# Nanobody substitutions against a Secundilactobacillus methyltransferase

The surface this nanobody covers is a helical stretch and the neighbouring loops of methylated-DNA--[protein]-cysteine S-methyltransferase from Secundilactobacillus. It mixes small nonpolar side chains with a glutamate on the helix and basic residues on the loop that follows.

Target: MTTYYQTQLPVNGQLTWLAGTATELVFVGTPGNIADTPVSFLPKITFVEGVPPILTETAAALTAYFNGQTKKLRCPVTFVTGTVLQRQVWQYLLTSVQYGTRLTYSQLAEKIGKPKAIRAVATAVAKNPLLFVLPCHRVVRKDGSVGEYRGGIALKQHLLNIEQQNS

Starting nanobody (VHH): QVQLVESGGGLVQPGGSLRLSCAASGRDFSKLAINWVRQPPGKGLEWVSGIGVTRLIITYADSVEGRFTIIRDNDKKMVYLQMTSLKTEDTAVYYCAKGPFGLNASQYDYEGQGTQVTVSS

Predicted starting complex, target first:
Amino acid sequence: MTTYYQTQLPVNGQLTWLAGTATELVFVGTPGNIADTPVSFLPKITFVEGVPPILTETAAALTAYFNGQTKKLRCPVTFVTGTVLQRQVWQYLLTSVQYGTRLTYSQLAEKIGKPKAIRAVATAVAKNPLLFVLPCHRVVRKDGSVGEYRGGIALKQHLLNIEQQNS
Amino acid sequence: QVQLVESGGGLVQPGGSLRLSCAASGRDFSKLAINWVRQPPGKGLEWVSGIGVTRLIITYADSVEGRFTIIRDNDKKMVYLQMTSLKTEDTAVYYCAKGPFGLNASQYDYEGQGTQVTVSS
């Protein structure tokens, strides 16, 4: 039986919901948004309150990322939700989209072998369970405008700006 | 209580390799994240790398990414910093410190004397 823990921890000075097992992350919420909870996002998972070391260490690694101290988040993750397509999108983001780069929704659809599924790919990007660790903020529209982001457009633009400045 | 002692520094040429050691004594080593922090000559402290208790979360400063590897051996109560492709700007006193990643480098408690790394042709 797998135990799923949830807790709020500071990420770059703002309380953030994090969730995972003792060994893998399953959820990273929006910093400063107390309503972006593991329970509301993953309603089929039973969470207990707890702080295994992976969660405190992830919060610290994310803070180092926001501060420009590190560009690569080496966090073990597992997907506990999502369709086959959504997991393909998330897996590609996890492994193949580097700090300071951008790609369009259509390029992402092409990269996962689903070039005609652009709307479904956009939905997958918007439903990202693990903000920052899955860098969906790096997926933008062809005209360069930012698309939707679970953490809000302002946060997405901020992340793109800091990554550009530190590249 | 955990006490940390650094060793393994030395003089190397640019492009060379060196392995630093951080030896822990006392209880609760297995409950602490460990960081390497360095102080270049005439400069402030800068964070280099951190490794979590289970070795699942590992972080590196961008300046050392791809060149340095942090390694943790909980059985021996050791943390290592394997450095390769060394540059003159890596010259510093290197300290290890317990605590969460992402702290301001001046906020760690440094218990050892550090170990000097000098990269010079």

All structures here, and all verdicts on whether binding rises, falls or holds, are computed rather than measured. Numbering is sequential along each chain and follows no antibody scheme.

In the starting model, binder Val53, Ile57, Thr59 and Phe101 lie along the helix, while Trp47, Leu56, Tyr60, Asp62 and Glu65 meet the loops. Each round modifies the current lead, meaning the best design so far, beginning with this one.

## Round 1: p.Ile57Met

Binder Ile57, in CDR2, packs against target Ile54, Glu57 and Cys75. In the p.Ile57Met variant, predicted recognition of the target is far poorer than in the current lead. No reliable pose emerges. Methionine is also hydrophobic, so the site probably depends on isoleucine's branched shape. Ile57 stays.

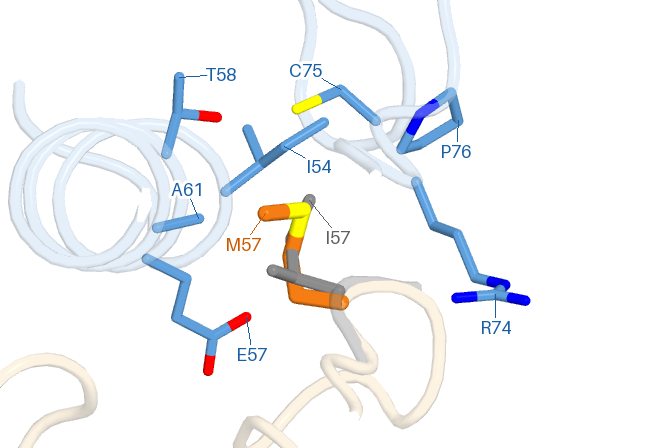
p.Ile57Met, with the old side chain gray, the new one orange, and target residues including Ile54, Glu57 and Cys75 blue. These views use one predicted model apiece and draw its polar contacts as dashes; the text goes by what most predictions agree on, which may be fewer bonds.

## Round 2: p.Phe101Met

Binder Phe101, in CDR3, rests on target Glu57, Ala60 and Ala61. In the p.Phe101Met variant, the modelled bond with the target is about as strong as in the current lead. Methionine keeps only the Glu57 contact, but its flexible nonpolar chain may be an adequate substitute for the ring. With no gain, the lead keeps Phe101.

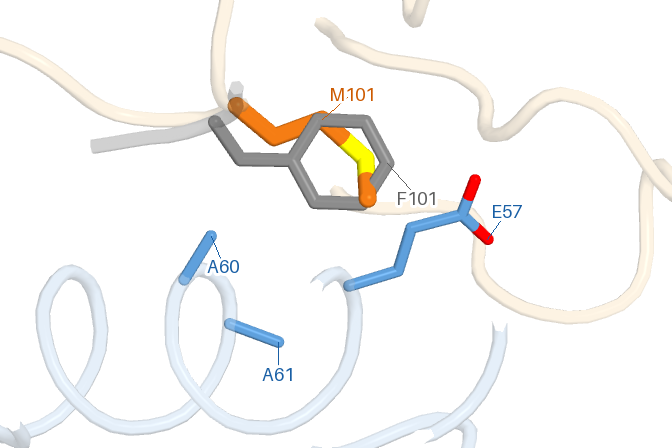
p.Phe101Met beside target Glu57, Ala60 and Ala61.

## Round 3: p.Phe101Tyr

This substitution adds a hydroxyl to the ring that lies on target Glu57, Ala60 and Ala61. The p.Phe101Tyr variant is expected to show far weaker binding than the current lead, and is dropped. Its placement is uncertain. The hydroxyl may find neither room nor a hydrogen-bond partner against the alanines.

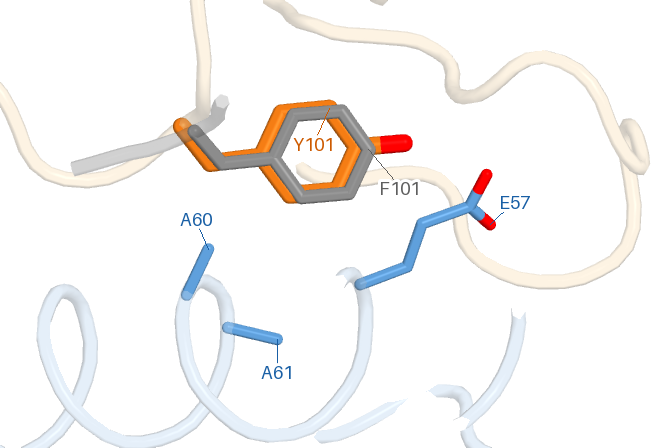
p.Phe101Tyr beside target Glu57, Ala60 and Ala61.

## Round 4: p.Phe101Lys

Lysine now replaces the same ring over target Glu57, Ala60 and Ala61. Relative to the current lead, p.Phe101Lys is predicted to strongly disfavor complex formation. There is no dependable pose to inspect. A salt bridge to Glu57 looks possible on paper, but putting a charge on the alanine patch probably costs more than it returns. Phe101 remains.

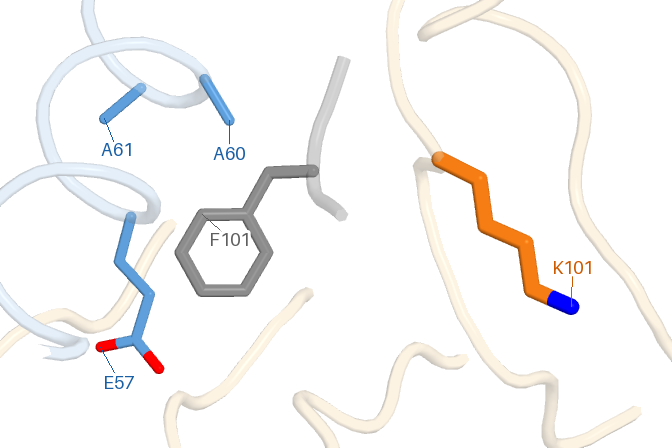
p.Phe101Lys laid onto the earlier design's pose, with target Glu57, Ala60 and Ala61.

## Round 5: p.Gly102Phe

Binder Gly102 only grazes target Ala60, Thr63, Ala64, Asn67 and Gln69. Incorporating p.Gly102Phe is predicted to reduce affinity sharply, so glycine stays. The variant cannot be placed with confidence. A large ring may not fit so close to the helix, or CDR3 may need glycine's backbone freedom.

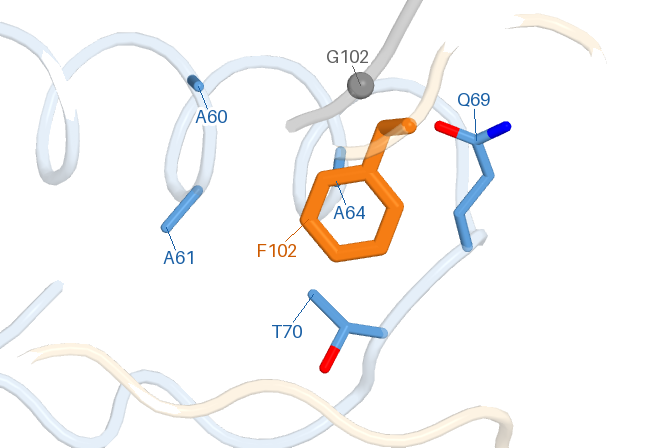
p.Gly102Phe near target Ala60, Ala64 and Gln69.

## Round 6: p.Thr59Tyr

Binder Thr59, just past CDR2, sits against target Ala61. In the p.Thr59Tyr variant, computed recognition is far poorer than in the current lead. No convincing complex results. Threonine against alanine suggests a close approach with little space for tyrosine, and Thr59 is retained.

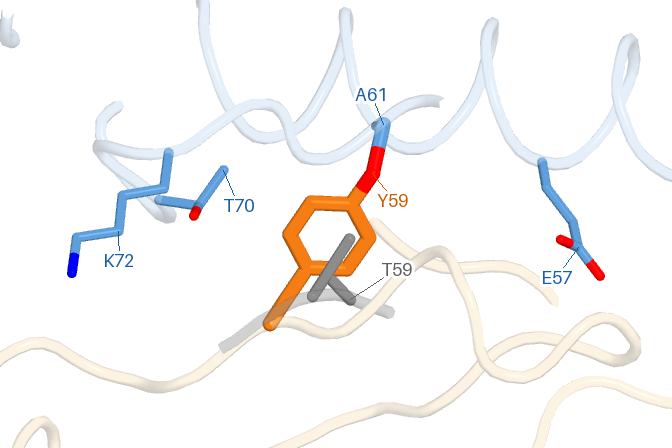
p.Thr59Tyr among target Glu57, Ala61, Thr70 and Lys72.

## Round 7: p.Asn104Pro

Binder Asn104, in CDR3, makes no lasting contact with the target. In the p.Asn104Pro variant, the modelled bond with the target is stronger than in the current lead. Proline makes no lasting contact either, so contacts do not explain the gain. Its restricted backbone might steady the loop carrying Phe101. This variant becomes the lead.

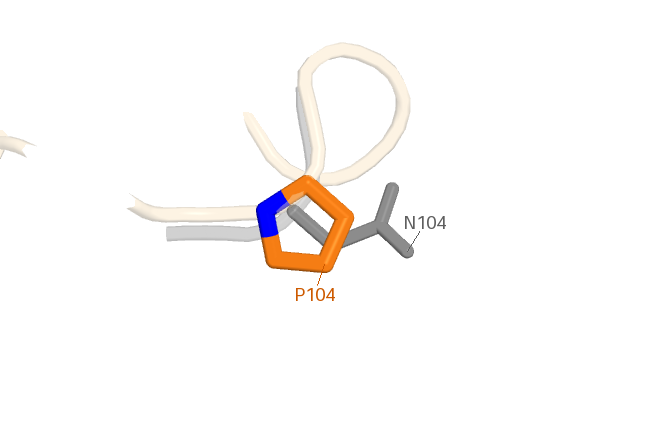
p.Asn104Pro, with no target residue close enough to draw.

## Round 8: p.Phe101Leu

On the Pro104 background, leucine replaces the ring that covers target Glu57, Ala60 and Ala61. The p.Phe101Leu variant is expected to bind more weakly than the current lead, and is set aside. Leucine holds only Glu57, as methionine does without a penalty, so losing the alanine contacts cannot be the whole explanation. Its branched shape may adapt less well to the helix.

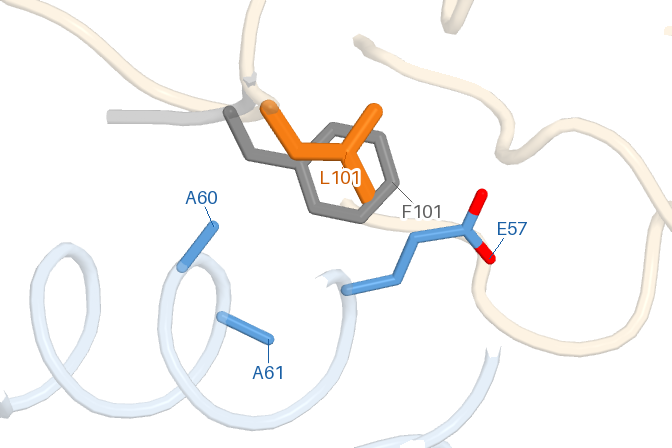
p.Phe101Leu beside target Glu57, Ala60 and Ala61.

## Round 9: p.Asp28Gly + p.Arg55Ser

Neither binder Asp28, in CDR1, nor Arg55, in CDR2, touches the target consistently. Relative to the current lead, p.Asp28Gly + p.Arg55Ser is predicted to favor complex formation. The new residues form no steady contacts either, which suggests an indirect effect, perhaps on loop shape or charge distribution. Neither can be credited alone, and both are carried forward.

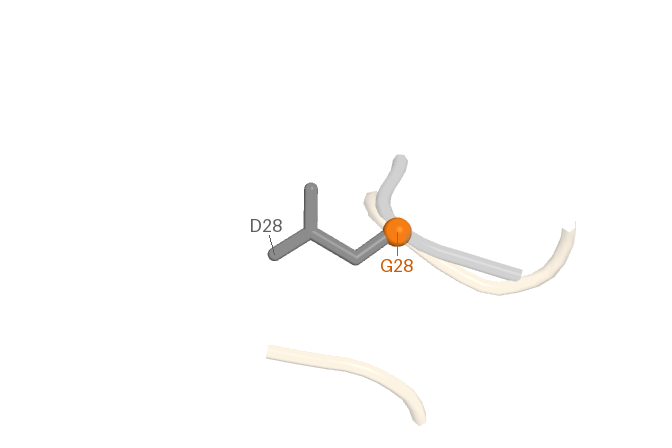
p.Asp28Gly, with no target residue near enough to show.

## Round 10: p.Gly52Arg

Binder Gly52, in CDR2, lightly brushes target Glu57. Incorporating p.Gly52Arg is predicted to reduce affinity greatly. No trustworthy pose is found. Although the charges are complementary, arginine probably crowds the spot where the backbone of binder Val53 hydrogen-bonds to target Glu57. Gly52 stays.

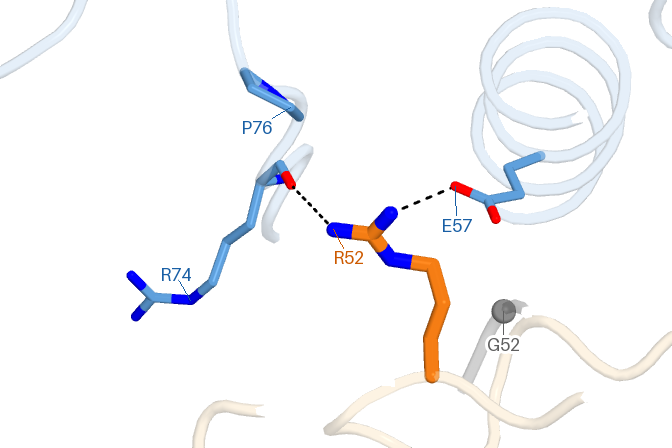
p.Gly52Arg with target Glu57, Arg74 and Pro76.

## Round 11: p.Ile57Asn

Asparagine replaces the binder isoleucine tucked against target Ile54, Glu57 and Cys75. In the p.Ile57Asn variant, predicted recognition is far poorer than in the current lead. The binding geometry is unresolved. A polar amide would likely give up water here without recovering isoleucine's nonpolar packing. The lead is unchanged.

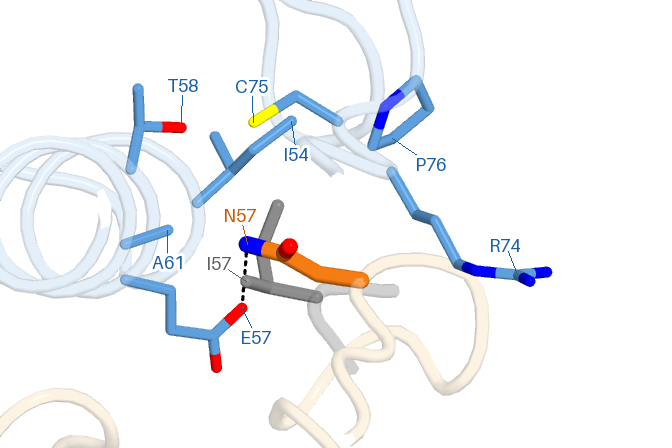
p.Ile57Asn facing target Ile54, Glu57 and Cys75.

## Round 12: p.Leu56Thr

Binder Leu56, in CDR2, leans on the target loop residues Thr23 and Pro76. In the p.Leu56Thr variant, the modelled bond with the target is far weaker than in the current lead. Threonine keeps Pro76 and picks up target Ile54, but no longer packs against Thr23. Leucine's longer nonpolar reach seems to matter, and it is kept.

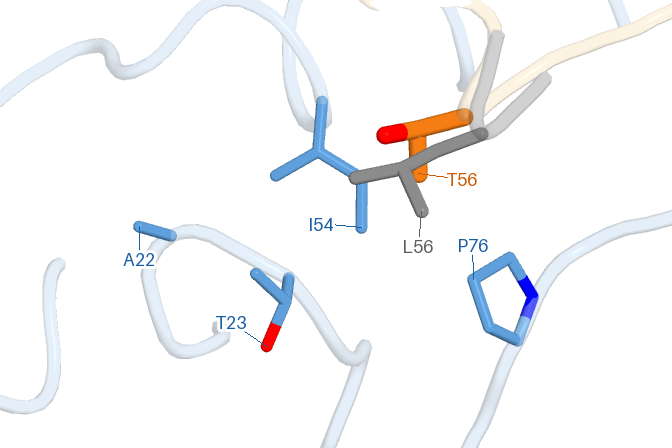
p.Leu56Thr with target Ala22, Thr23, Ile54 and Pro76.

## Round 13: p.Leu56Asn

The same leucine, spanning target Thr23 and Pro76, becomes asparagine. The p.Leu56Asn variant is expected to show much weaker binding than the current lead, and is discarded. Asparagine merely skims target Ala22, Thr23, Arg74 and Pro76. It resembles leucine in outline, so this result and the threonine one together suggest a need for hydrophobic bulk.

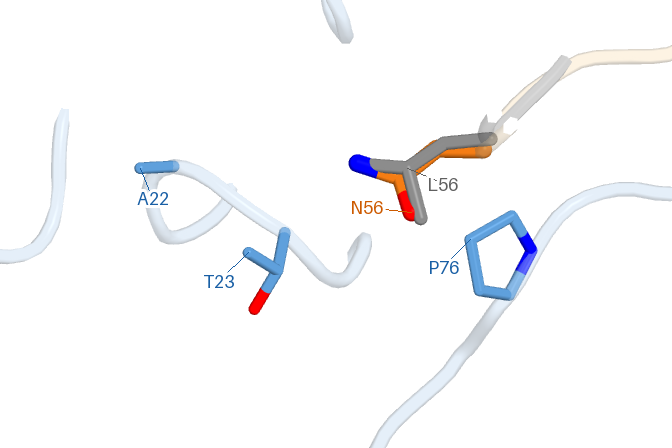
p.Leu56Asn with target Ala22, Thr23 and Pro76.

## Round 14: p.Ile57Arg

Arginine takes the place of binder Ile57, which contacts target Ile54, Glu57 and Cys75. Relative to the current lead, p.Ile57Arg is computed to disfavor complex formation heavily. The model gives no reliable arrangement. A long, charged chain probably cannot fit where compact isoleucine does, even with a glutamate nearby. Ile57 remains.

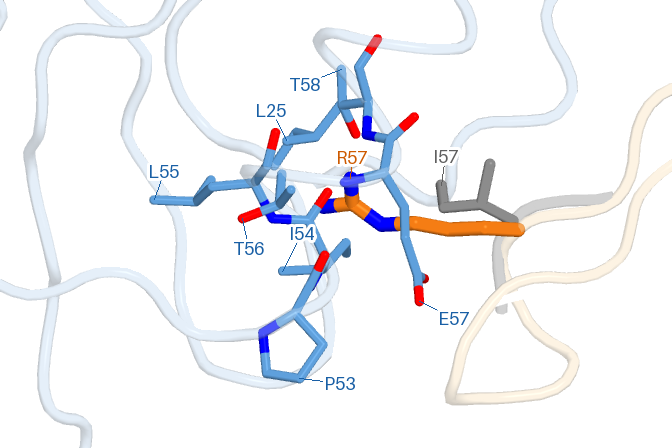
p.Ile57Arg laid onto the earlier design's pose, near target Pro53, Ile54 and Glu57.

## Round 15: p.Leu103Ser

Binder Leu103, in CDR3, has only a glancing contact with target Gln69. Incorporating p.Leu103Ser is predicted to boost affinity, and the variant becomes the lead. Serine has no steady target contact, but binder Trp47 now packs against target Thr70. Binder Asp62 also regains the backbone-to-backbone hydrogen bond with target Gln69 seen in the starting model. Removing leucine's bulk may let this target loop settle against the framework.

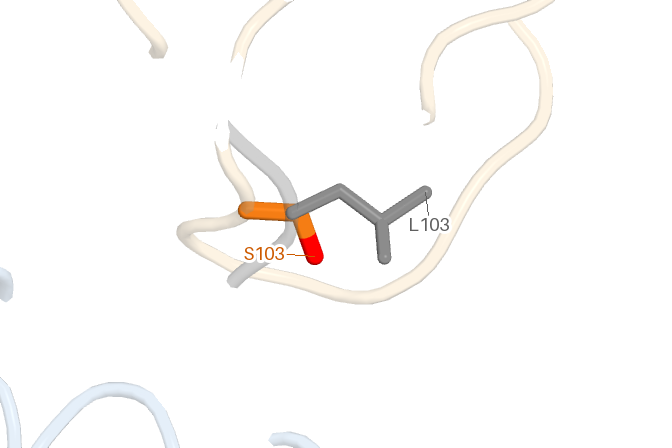
p.Leu103Ser, with no target residue within drawing range.

## Round 16: p.Gly52Arg

This substitution recurs on the Ser103 background, where binder Gly52 still just brushes target Glu57. In the p.Gly52Arg variant, predicted recognition is far poorer than in the current lead. The pose is again uncertain. The same result on two backgrounds supports a local lack of space, and glycine is retained.

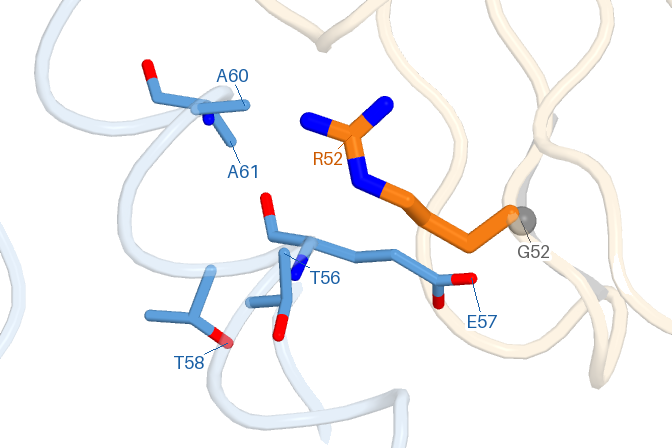
p.Gly52Arg laid onto the earlier design's pose, near target Glu57, Ala60 and Ala61.

## Round 17: p.Ile57Val + p.Pro100Asp

Binder Ile57 packs against target Ile54, Glu57 and Cys75, while Pro100, in CDR3, scarcely reaches target Ala60. The p.Ile57Val + p.Pro100Asp variant is expected to bind far more weakly than the current lead. Valine keeps only Glu57, and aspartate remains marginal at Ala60. Lost packing is a plausible cause, but aspartate could also loosen CDR3 or repel target Glu57. The effects cannot be separated, and neither substitution is kept.

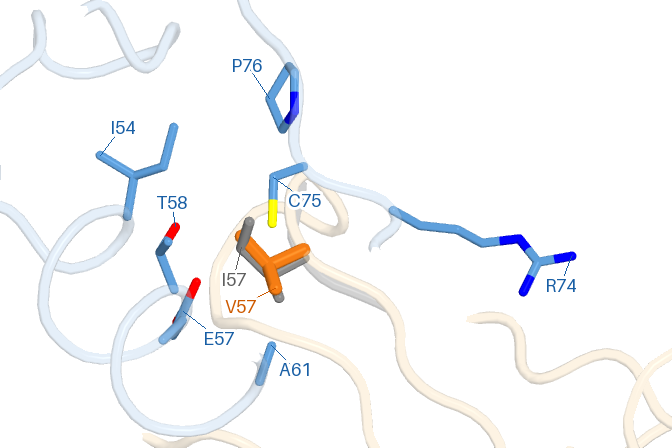
p.Ile57Val facing target Ile54, Glu57 and Cys75.

## The best design overall

The lead from round 15 carries p.Asp28Gly + p.Arg55Ser + p.Leu103Ser + p.Asn104Pro. Its predicted binding is far better than that of the starting nanobody, and its interface is modelled with confidence.

Final sequence: QVQLVESGGGLVQPGGSLRLSCAASGRGFSKLAINWVRQPPGKGLEWVSGIGVTSLIITYADSVEGRFTIIRDNDKKMVYLQMTSLKTEDTAVYYCAKGPFGSPASQYDYEGQGTQVTVSS

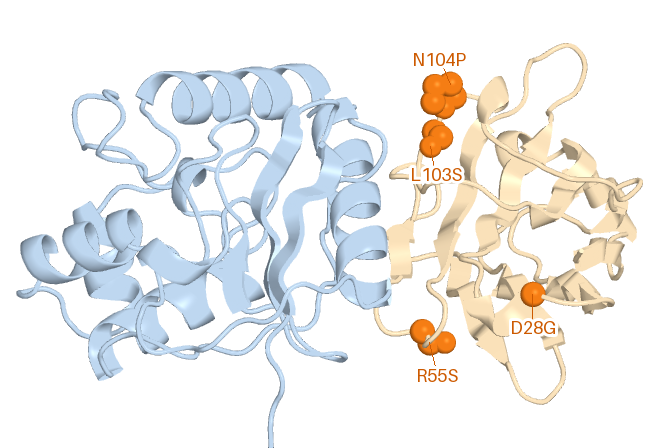
The whole final complex, with the target pale blue, the binder pale orange and the side chains that differ from the start as orange spheres.

## What this target wants from a binder

The predictions favor well-fitted hydrophobic side chains at binder positions 56, 57 and 101. Leu56 spans target Thr23 and Pro76, and Ile57 fits against target Ile54, Glu57 and Cys75, where even methionine fares badly. Phe101 covers target Glu57, Ala60 and Ala61, and methionine is the only tested replacement that keeps pace.

Around these, binder Val53 packs against target Pro53, Thr59 against Ala61, and Trp47 against Gln69 and Thr70. Backbone hydrogen bonds link binder Val53, Tyr60 and Asp62 to target Glu57, Thr70 and Gln69, respectively. Binder Asp62 and Glu65 form salt bridges with target Lys71 and Arg74, which suggests that acidic side chains suit this edge, although neither position is varied.

The predictions disfavor polar or charged replacements at binder positions 56, 57 and 101, and bulky ones at Gly52, Thr59 and Gly102. They favor leaving those residues intact and adjusting positions with little or no direct contact: serine at 103, proline at 104, and Gly28 together with Ser55.